Designing a nanobody against a DUF1748-domain-containing protein

The target is a DUF1748-domain-containing protein from Agaricomycotina.

Target sequence: MVFGRLIHFTFDALAVSTILAGVKKTTGFSPATDLIPDSSIKSITDSYLGAGTTIFDIVSGQVVTSQYFKRS

Starting nanobody, numbered sequentially along the chain: QVQLVESGGGLVQAGGSLRLSCAASGRTDSTHFMGWFRRAPGKEREFVATIDWLVDITFYTDSVKGRFTISRDHAKNTVSLQMNSLRPEDTAVYYCAAAAYDPDSPGYEYKEYWGQGTRVTVSA

Folding the sequences together gives this model.
Amino acid sequence: MVFGRLIHFTFDALAVSTILAGVKKTTGFSPATDLIPDSSIKSITDSYLGAGTTIFDIVSGQVVTSQYFKRS
Amino acid sequence: QVQLVESGGGLVQAGGSLRLSCAASGRTDSTHFMGWFRRAPGKEREFVATIDWLVDITFYTDSVKGRFTISRDHAKNTVSLQMNSLRPEDTAVYYCAAAAYDPDSPGYEYKEYWGQGTRVTVSA
């Protein structure tokens, strides 16, 4: 499958970005993407980090309304 | 099942521009990637550009960066490739391709869909 490497890359990138969104909400620290010298790579990285935040927020909203999760 | 139809190929002089279009139809609601590959005479098919539809991120092969721009029209399920500063080495049959999750498949299997190709010839 010619898209296989891209599919694996995007799932890995989204998973890492979602974890980092949780880290940012817990610690206040986020990746220092200004250190990335290639502007295309920086843009892609920032886009995945933004998507991770969106995924985190969606999952959080579904969790707080789900009968399978409780407040701790 | 996704059907892909390319358009916009043709003959152009070096330094010129062409815009390719690919329309997707059928069961397009689970499309993840949509983009372009090309096959030059005597060569293997190579990646050109794609859009990750989940995050709206574009990817390009190095030889086309800065010259080609991929874009999408969400309302029409259409992907376009704007090809500027064309060179004779860009001569190829350009194929639209898509990767989509099949909701009827038991598991997380992606299916690939291909158009028939559109010929681009860049003369010196």
């Amino acid at each position: 499958m010619v898209f296989g490497r891209l599919i694996h890359f995007t799932f890995d990138a989204l998973a890492v970005s979602t974890i980092l969104a949780g880290v940012k909400k817990t610690t206040g620290f986020s990746p220092a993407t200004d250190l990335i010298p290639d502007s295309s790579i920086k843009s892609i990285t920032d886009s995945y980090l933004g998507a991770g935040t969106t995924i985190f927020d969606i999952v959080s909203g579904q969790v707080v309304t789900s009968q399978y999760f409780k407040r701790s | 099942q996704v059907q892909l139809v390319e358009s916009g190929g043709g003959l152009v002089q070096a330094g010129g521009s062409l815009r390719l279009s690919c329309a997707a139809s059928g069961r397009t609601d689970s499309t993840h990637f949509m983009g372009w590959f090309r096959r030059a005479p005597g060569k293997e098919r190579e990646f050109v550009a794609t859009i990750d539809w989940l995050v709206d991120i574009t990817f390009y092969t190095d030889s086309v960066k800065g010259r080609f721009t991929i874009s999408r029209d969400h309302a029409k399920n259409t992907v376009s490739l704007q090809m500027n500063s064309l060179r004779p080495e860009d001569t190829a049959v350009y194929y639209c391709a898509a990767a989509a999750y099949d909701p009827d498949s038991p598991g997380y299997e992606y299916k690939e869909y291909w158009g028939q190709g559109t010929r681009v010839t860049v003369s010196a």

All structures and outcomes here are computed predictions, and none has been tested by experiment.

The first mutant carries D52I and A97I. In the starting binder, D52 in CDR2 hydrogen-bonds to target T10, and A97 in CDR3 rests against target F3. The mutant scores far below the start, which remains the running best. No reliable complex emerges. Isoleucine cannot make the side-chain hydrogen bond and may crowd target F3, so either edit could be responsible.

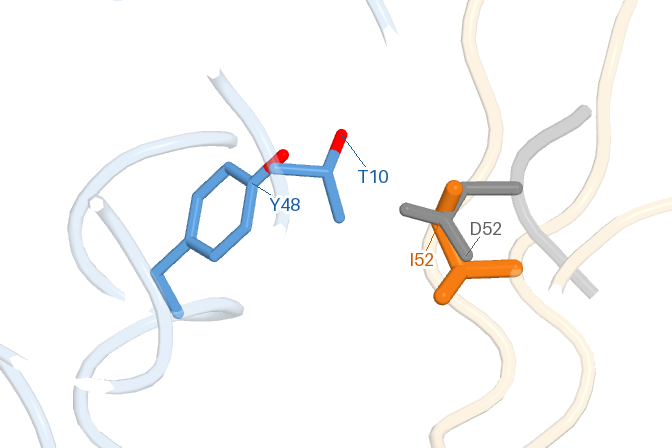
D52I beside target T10 and Y48, with the old side chain gray, the new one orange and target residues blue. Throughout, dashed lines are the polar contacts of just the one model drawn; the text goes by what most predictions agree on, which may be fewer bonds.

D52L and A97L put leucine at the same binder positions, facing target T10 and F3. The pair is predicted to bind much worse, and its placement is uncertain. Moving the side-chain branch apparently does not make up for lost polarity or added bulk.

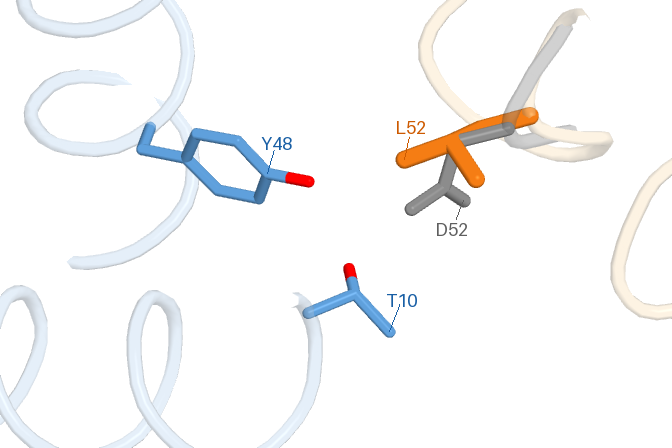
D52L, overlaid on the earlier design's pose, with target T10 and Y48.

Y101L changes a CDR3 residue that has no consistent contact with the target. It scores about level with the running best and is not kept. Leucine makes no stable contact either, which probably explains the indifference.

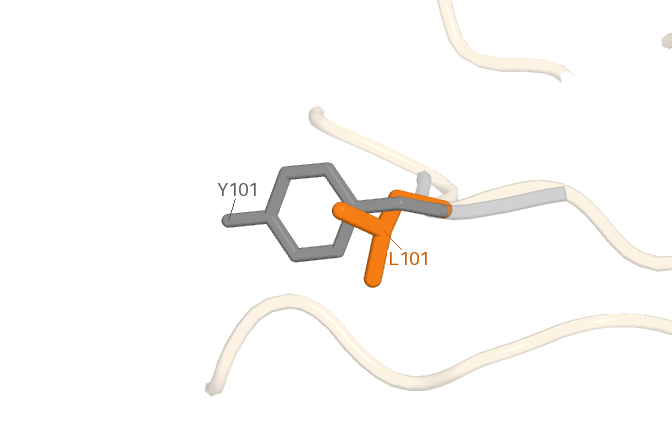
Y101L, with no target residue near enough to draw.

I57V and F59Y come together in CDR2, where I57 touches target I44, S47 and Y48, and F59 lies against target L6, F9, I44 and Y48. The mutant comes out ahead in the prediction and becomes the running best. V57 retains target I44 and Y48, while Y59 retains target L6 and I44 and now hydrogen-bonds to Y48. Binder H32 replaces F33 against target T10, and binder V55 loses target A51. The added hydroxyl plausibly helps, though the two edits are not tested apart.

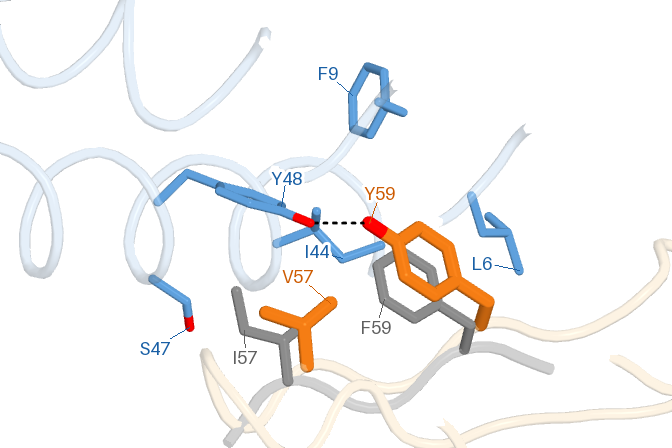
F59Y and I57V among target L6, F9, I44, S47 and Y48.

Y59D replaces the new tyrosine, which touches target L6 and I44 and bonds to Y48. This mutant is expected to be a much weaker binder. It finds no dependable position on the target, probably because a short, charged side chain cannot cover the hydrophobic surface that a ring does.

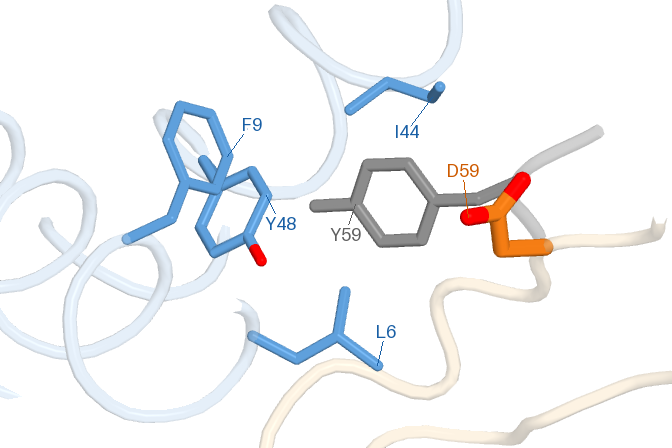
Y59D with target L6, F9, I44 and Y48.

F33L and Y110F alter two binder aromatics: F33 in CDR1 meets target F3, L6 and I7, and Y110 in CDR3 meets target M1 and I7. The result scores far below the running best, with no trustworthy bound structure. Losing the ring at 33, the hydroxyl at 110, or both may be the cause.

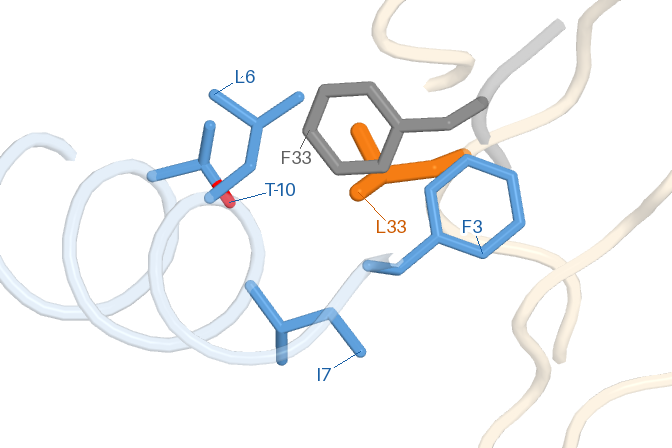
F33L with target F3, L6, I7 and T10.

T58F enlarges a CDR2 residue that only grazes target I44. The edit is expected to help and is carried forward. F58 itself has no persistent target contact, but binder F33, D52 and L54 now press against target T10, while binder H32 loses target T10 and F11. The benefit may be indirect, through a change in how the loop sits.

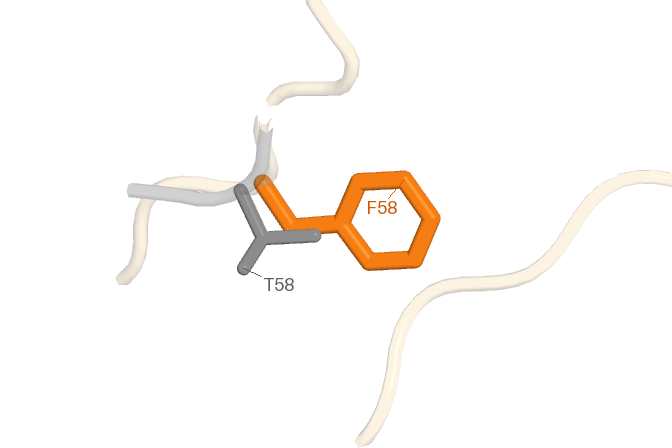
T58F, with no target residue within drawing distance.

The next mutant combines G35Y, at a CDR1 glycine that brushes target F3, with Y110E, at a tyrosine now lying against target I7 and F11. It falls far behind in the prediction and cannot be placed with confidence. Tyrosine may not fit where glycine was, and glutamate is a poor partner for hydrophobic side chains.

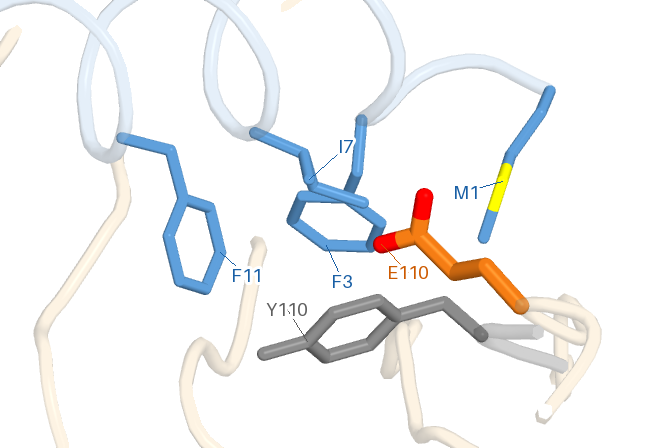
Y110E, overlaid on the earlier design's pose, with target M1, F3, I7 and F11.

W53L and V57A shrink two CDR2 residues. W53 has no regular target contact, and V57 at this stage touches target I44. Predicted to bind better, this mutant becomes the running best. L53 still makes no lasting contact, and A57 sits against target Y48. Binder H32 gains contact with target I7 and T10, including a hydrogen bond to T10, while binder F33 and L54 leave T10 and L54 also leaves target F11. Smaller side chains may let the loops settle differently, but neither edit can be credited alone.

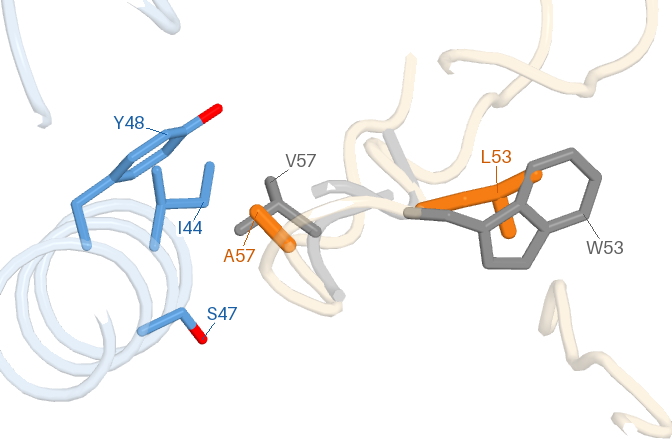
V57A and W53L with target I44, S47 and Y48.

T50I and A98Q both lie near target F3, which T50 in CDR2 contacts and A98 in CDR3 only skims. Together they are expected to hurt badly. I50 reaches target L6 as well as F3, Q98 stays marginal, and binder L54 gains target L14. However, binder H32 loses target I7 and its bond to T10, and A57 loses target Y48. The extra hydrophobic contact seems to come at the expense of the surrounding fit.

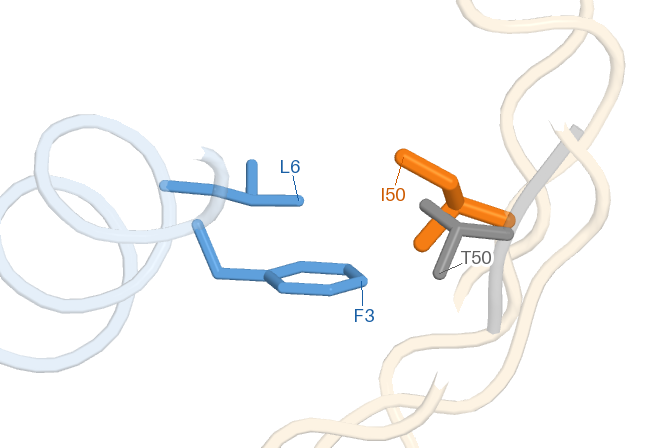
T50I beside target F3 and L6.

D52M replaces the aspartate that now hydrogen-bonds to both target T10 and Y48, and K111F changes a CDR3 lysine that just reaches target M1. The mutant scores far below the running best and yields no convincing complex. Methionine's inability to reproduce those bonds is a likely factor, although K111F may contribute.

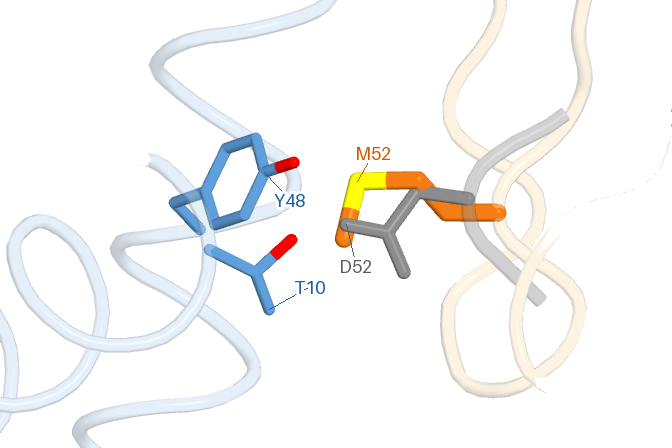
D52M, overlaid on the earlier design's pose, with target T10 and Y48.

H32F and D52E change both hydrogen-bond partners of target T10. H32 in CDR1 also lies against target I7 and F11, and D52 also bonds to target Y48. The prediction puts this mutant far behind. F32 keeps only target I7, and E52 scarcely meets T10 and Y48. Binder D56 loses its backbone bond to target S47, although binder F33 gains target T10 and Y59 gains target F9. Phenylalanine lacks histidine's polar atoms, and glutamate, despite keeping the charge, may be too long.

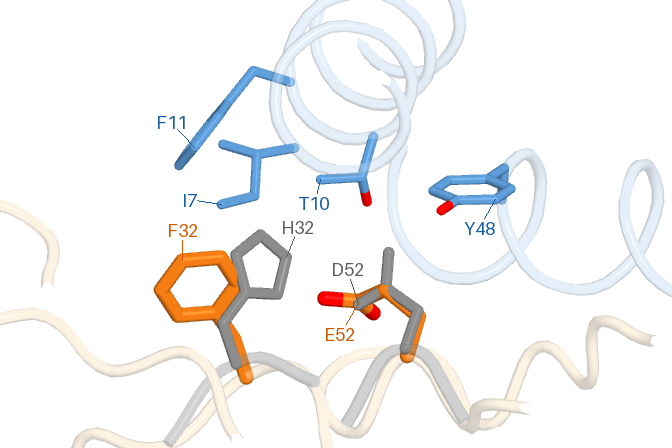
H32F and D52E with target I7, T10, F11 and Y48.

V55F and E112F introduce two rings. V55 in CDR2 contacts target Y48 and A51, while E112 in CDR3 lies along target M1, V2 and F3 and hydrogen-bonds to the backbone of the latter two. Predicted binding is much worse, with no well-defined complex. Phenylalanine cannot accept those bonds at 112 and may be too large at 55.

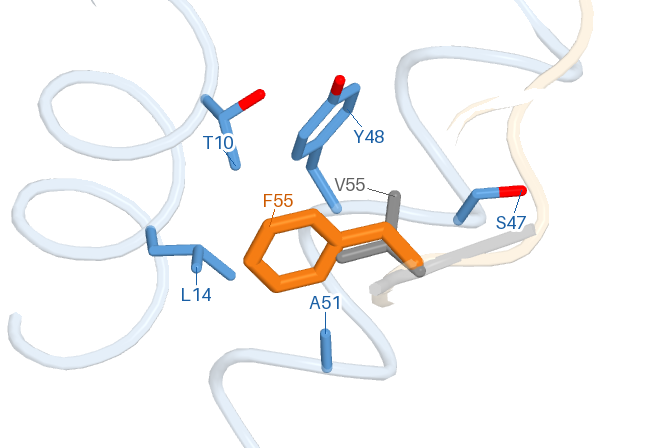
V55F, overlaid on the earlier design's pose, with target T10, L14, S47, Y48 and A51.

F33L now appears alone, removing the ring that touches target F3, L6 and I7. The mutant is expected to be a weaker binder. L33 holds target F3 and L6 but not I7. Binder H32 also loses I7, and D52 loses its bond to target T10, while binder T50 gains target L6 and Y110 gains target F11. Leucine apparently fills this space less well than phenylalanine.

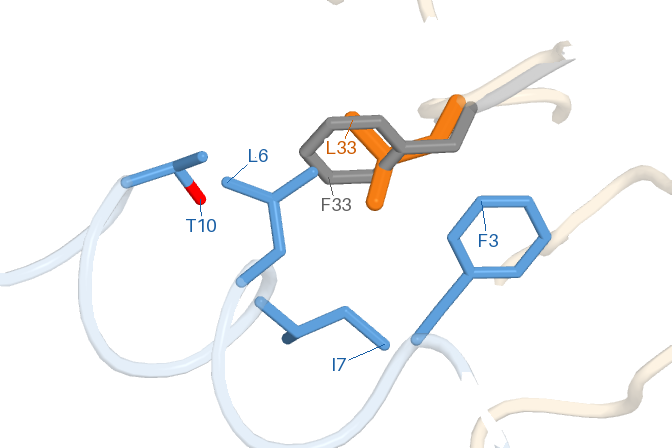
F33L beside target F3, L6, I7 and T10.

A57G removes the methyl group resting on target Y48, and Y59F removes the hydroxyl bonded to that same residue. The pair scores far below the running best. G57 has no stable contact, while F59 touches target L6, F9, I44 and Y48. The bonds from binder H32 to target T10 and from D56 to target S47 also disappear. Glycine may loosen the loop, compounding the loss of the tyrosine's bond.

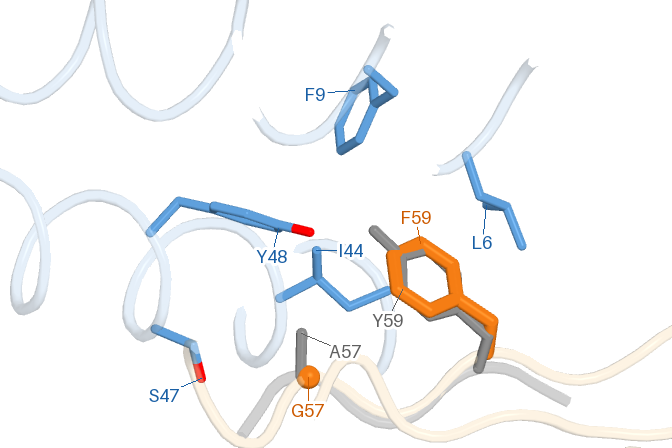
Y59F and A57G with target L6, F9, I44, S47 and Y48.

Y59N puts a small amide in place of the tyrosine that spans target L6, I44 and Y48. It is predicted to bind far worse, and no clear binding arrangement results. Since neutral asparagine fares like aspartate, the missing ring probably matters more than charge.

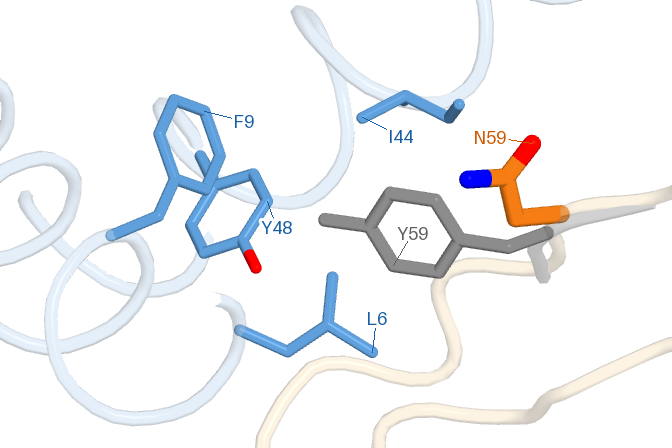
Y59N with target L6, F9, I44 and Y48.

A98W and E112W place tryptophans in CDR3, where A98 lightly touches target F3 and E112 bonds to the backbone of target V2 and F3. The mutant comes out far behind in the prediction, without a credible complex. Lost backbone bonds, crowding, or both could account for this.

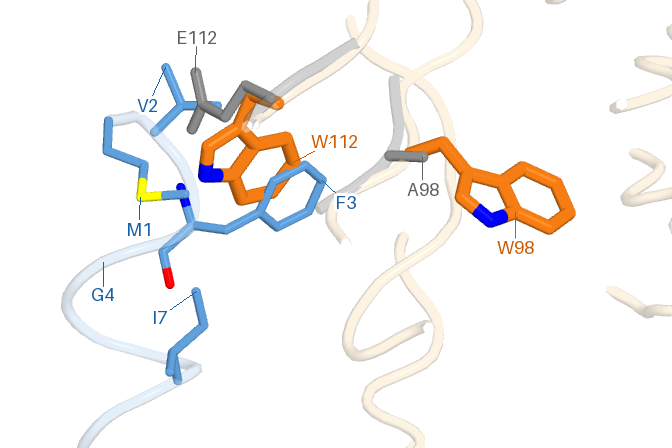
E112W and A98W, overlaid on the earlier design's pose, with target M1, V2, F3, G4 and I7.

The best design overall carries W53L, I57A, T58F and F59Y. It scores far above the start, and its interface is predicted with confidence.

Final sequence: QVQLVESGGGLVQAGGSLRLSCAASGRTDSTHFMGWFRRAPGKEREFVATIDLLVDAFYYTDSVKGRFTISRDHAKNTVSLQMNSLRPEDTAVYYCAAAAYDPDSPGYEYKEYWGQGTRVTVSA

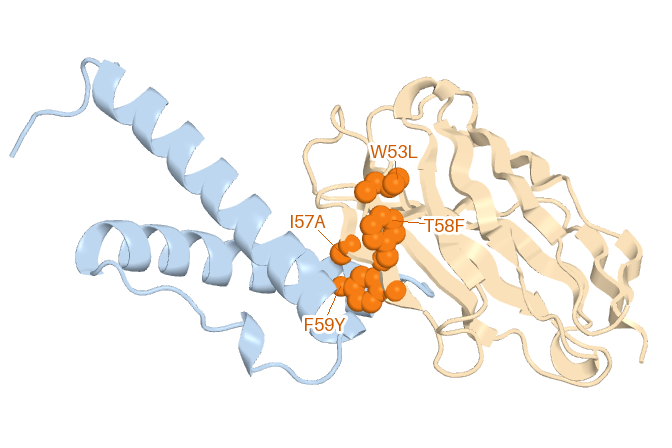
The final complex, with the target pale blue, the binder pale orange and side chains that differ from the start as orange spheres.

The predictions favor a binder that covers the target's hydrophobic helices and places short polar groups among them. Binder F33, F37, T50, A97 and A99 surround target F3, with phenylalanine preferred over leucine at 33. Binder Y110 covers target M1 and I7, and W114 covers target V2. Position 59 calls for an aromatic ring, apparently best as a tyrosine that can bond to target Y48. The favored polar partners are H32 for target T10, D52 for target T10 and Y48, the D56 backbone for target S47, and E112 for the target's N-terminal backbone. In CDR2, phenylalanine at 58 and the pairing of L53 with A57 are also favored.

The predictions argue most directly against small polar residues at binder position 59. They also discourage replacing H32, D52 or E112, putting glycine at 57 or a negative charge at 110, and adding bulk around target F3, although these warnings all rest on edits made in pairs.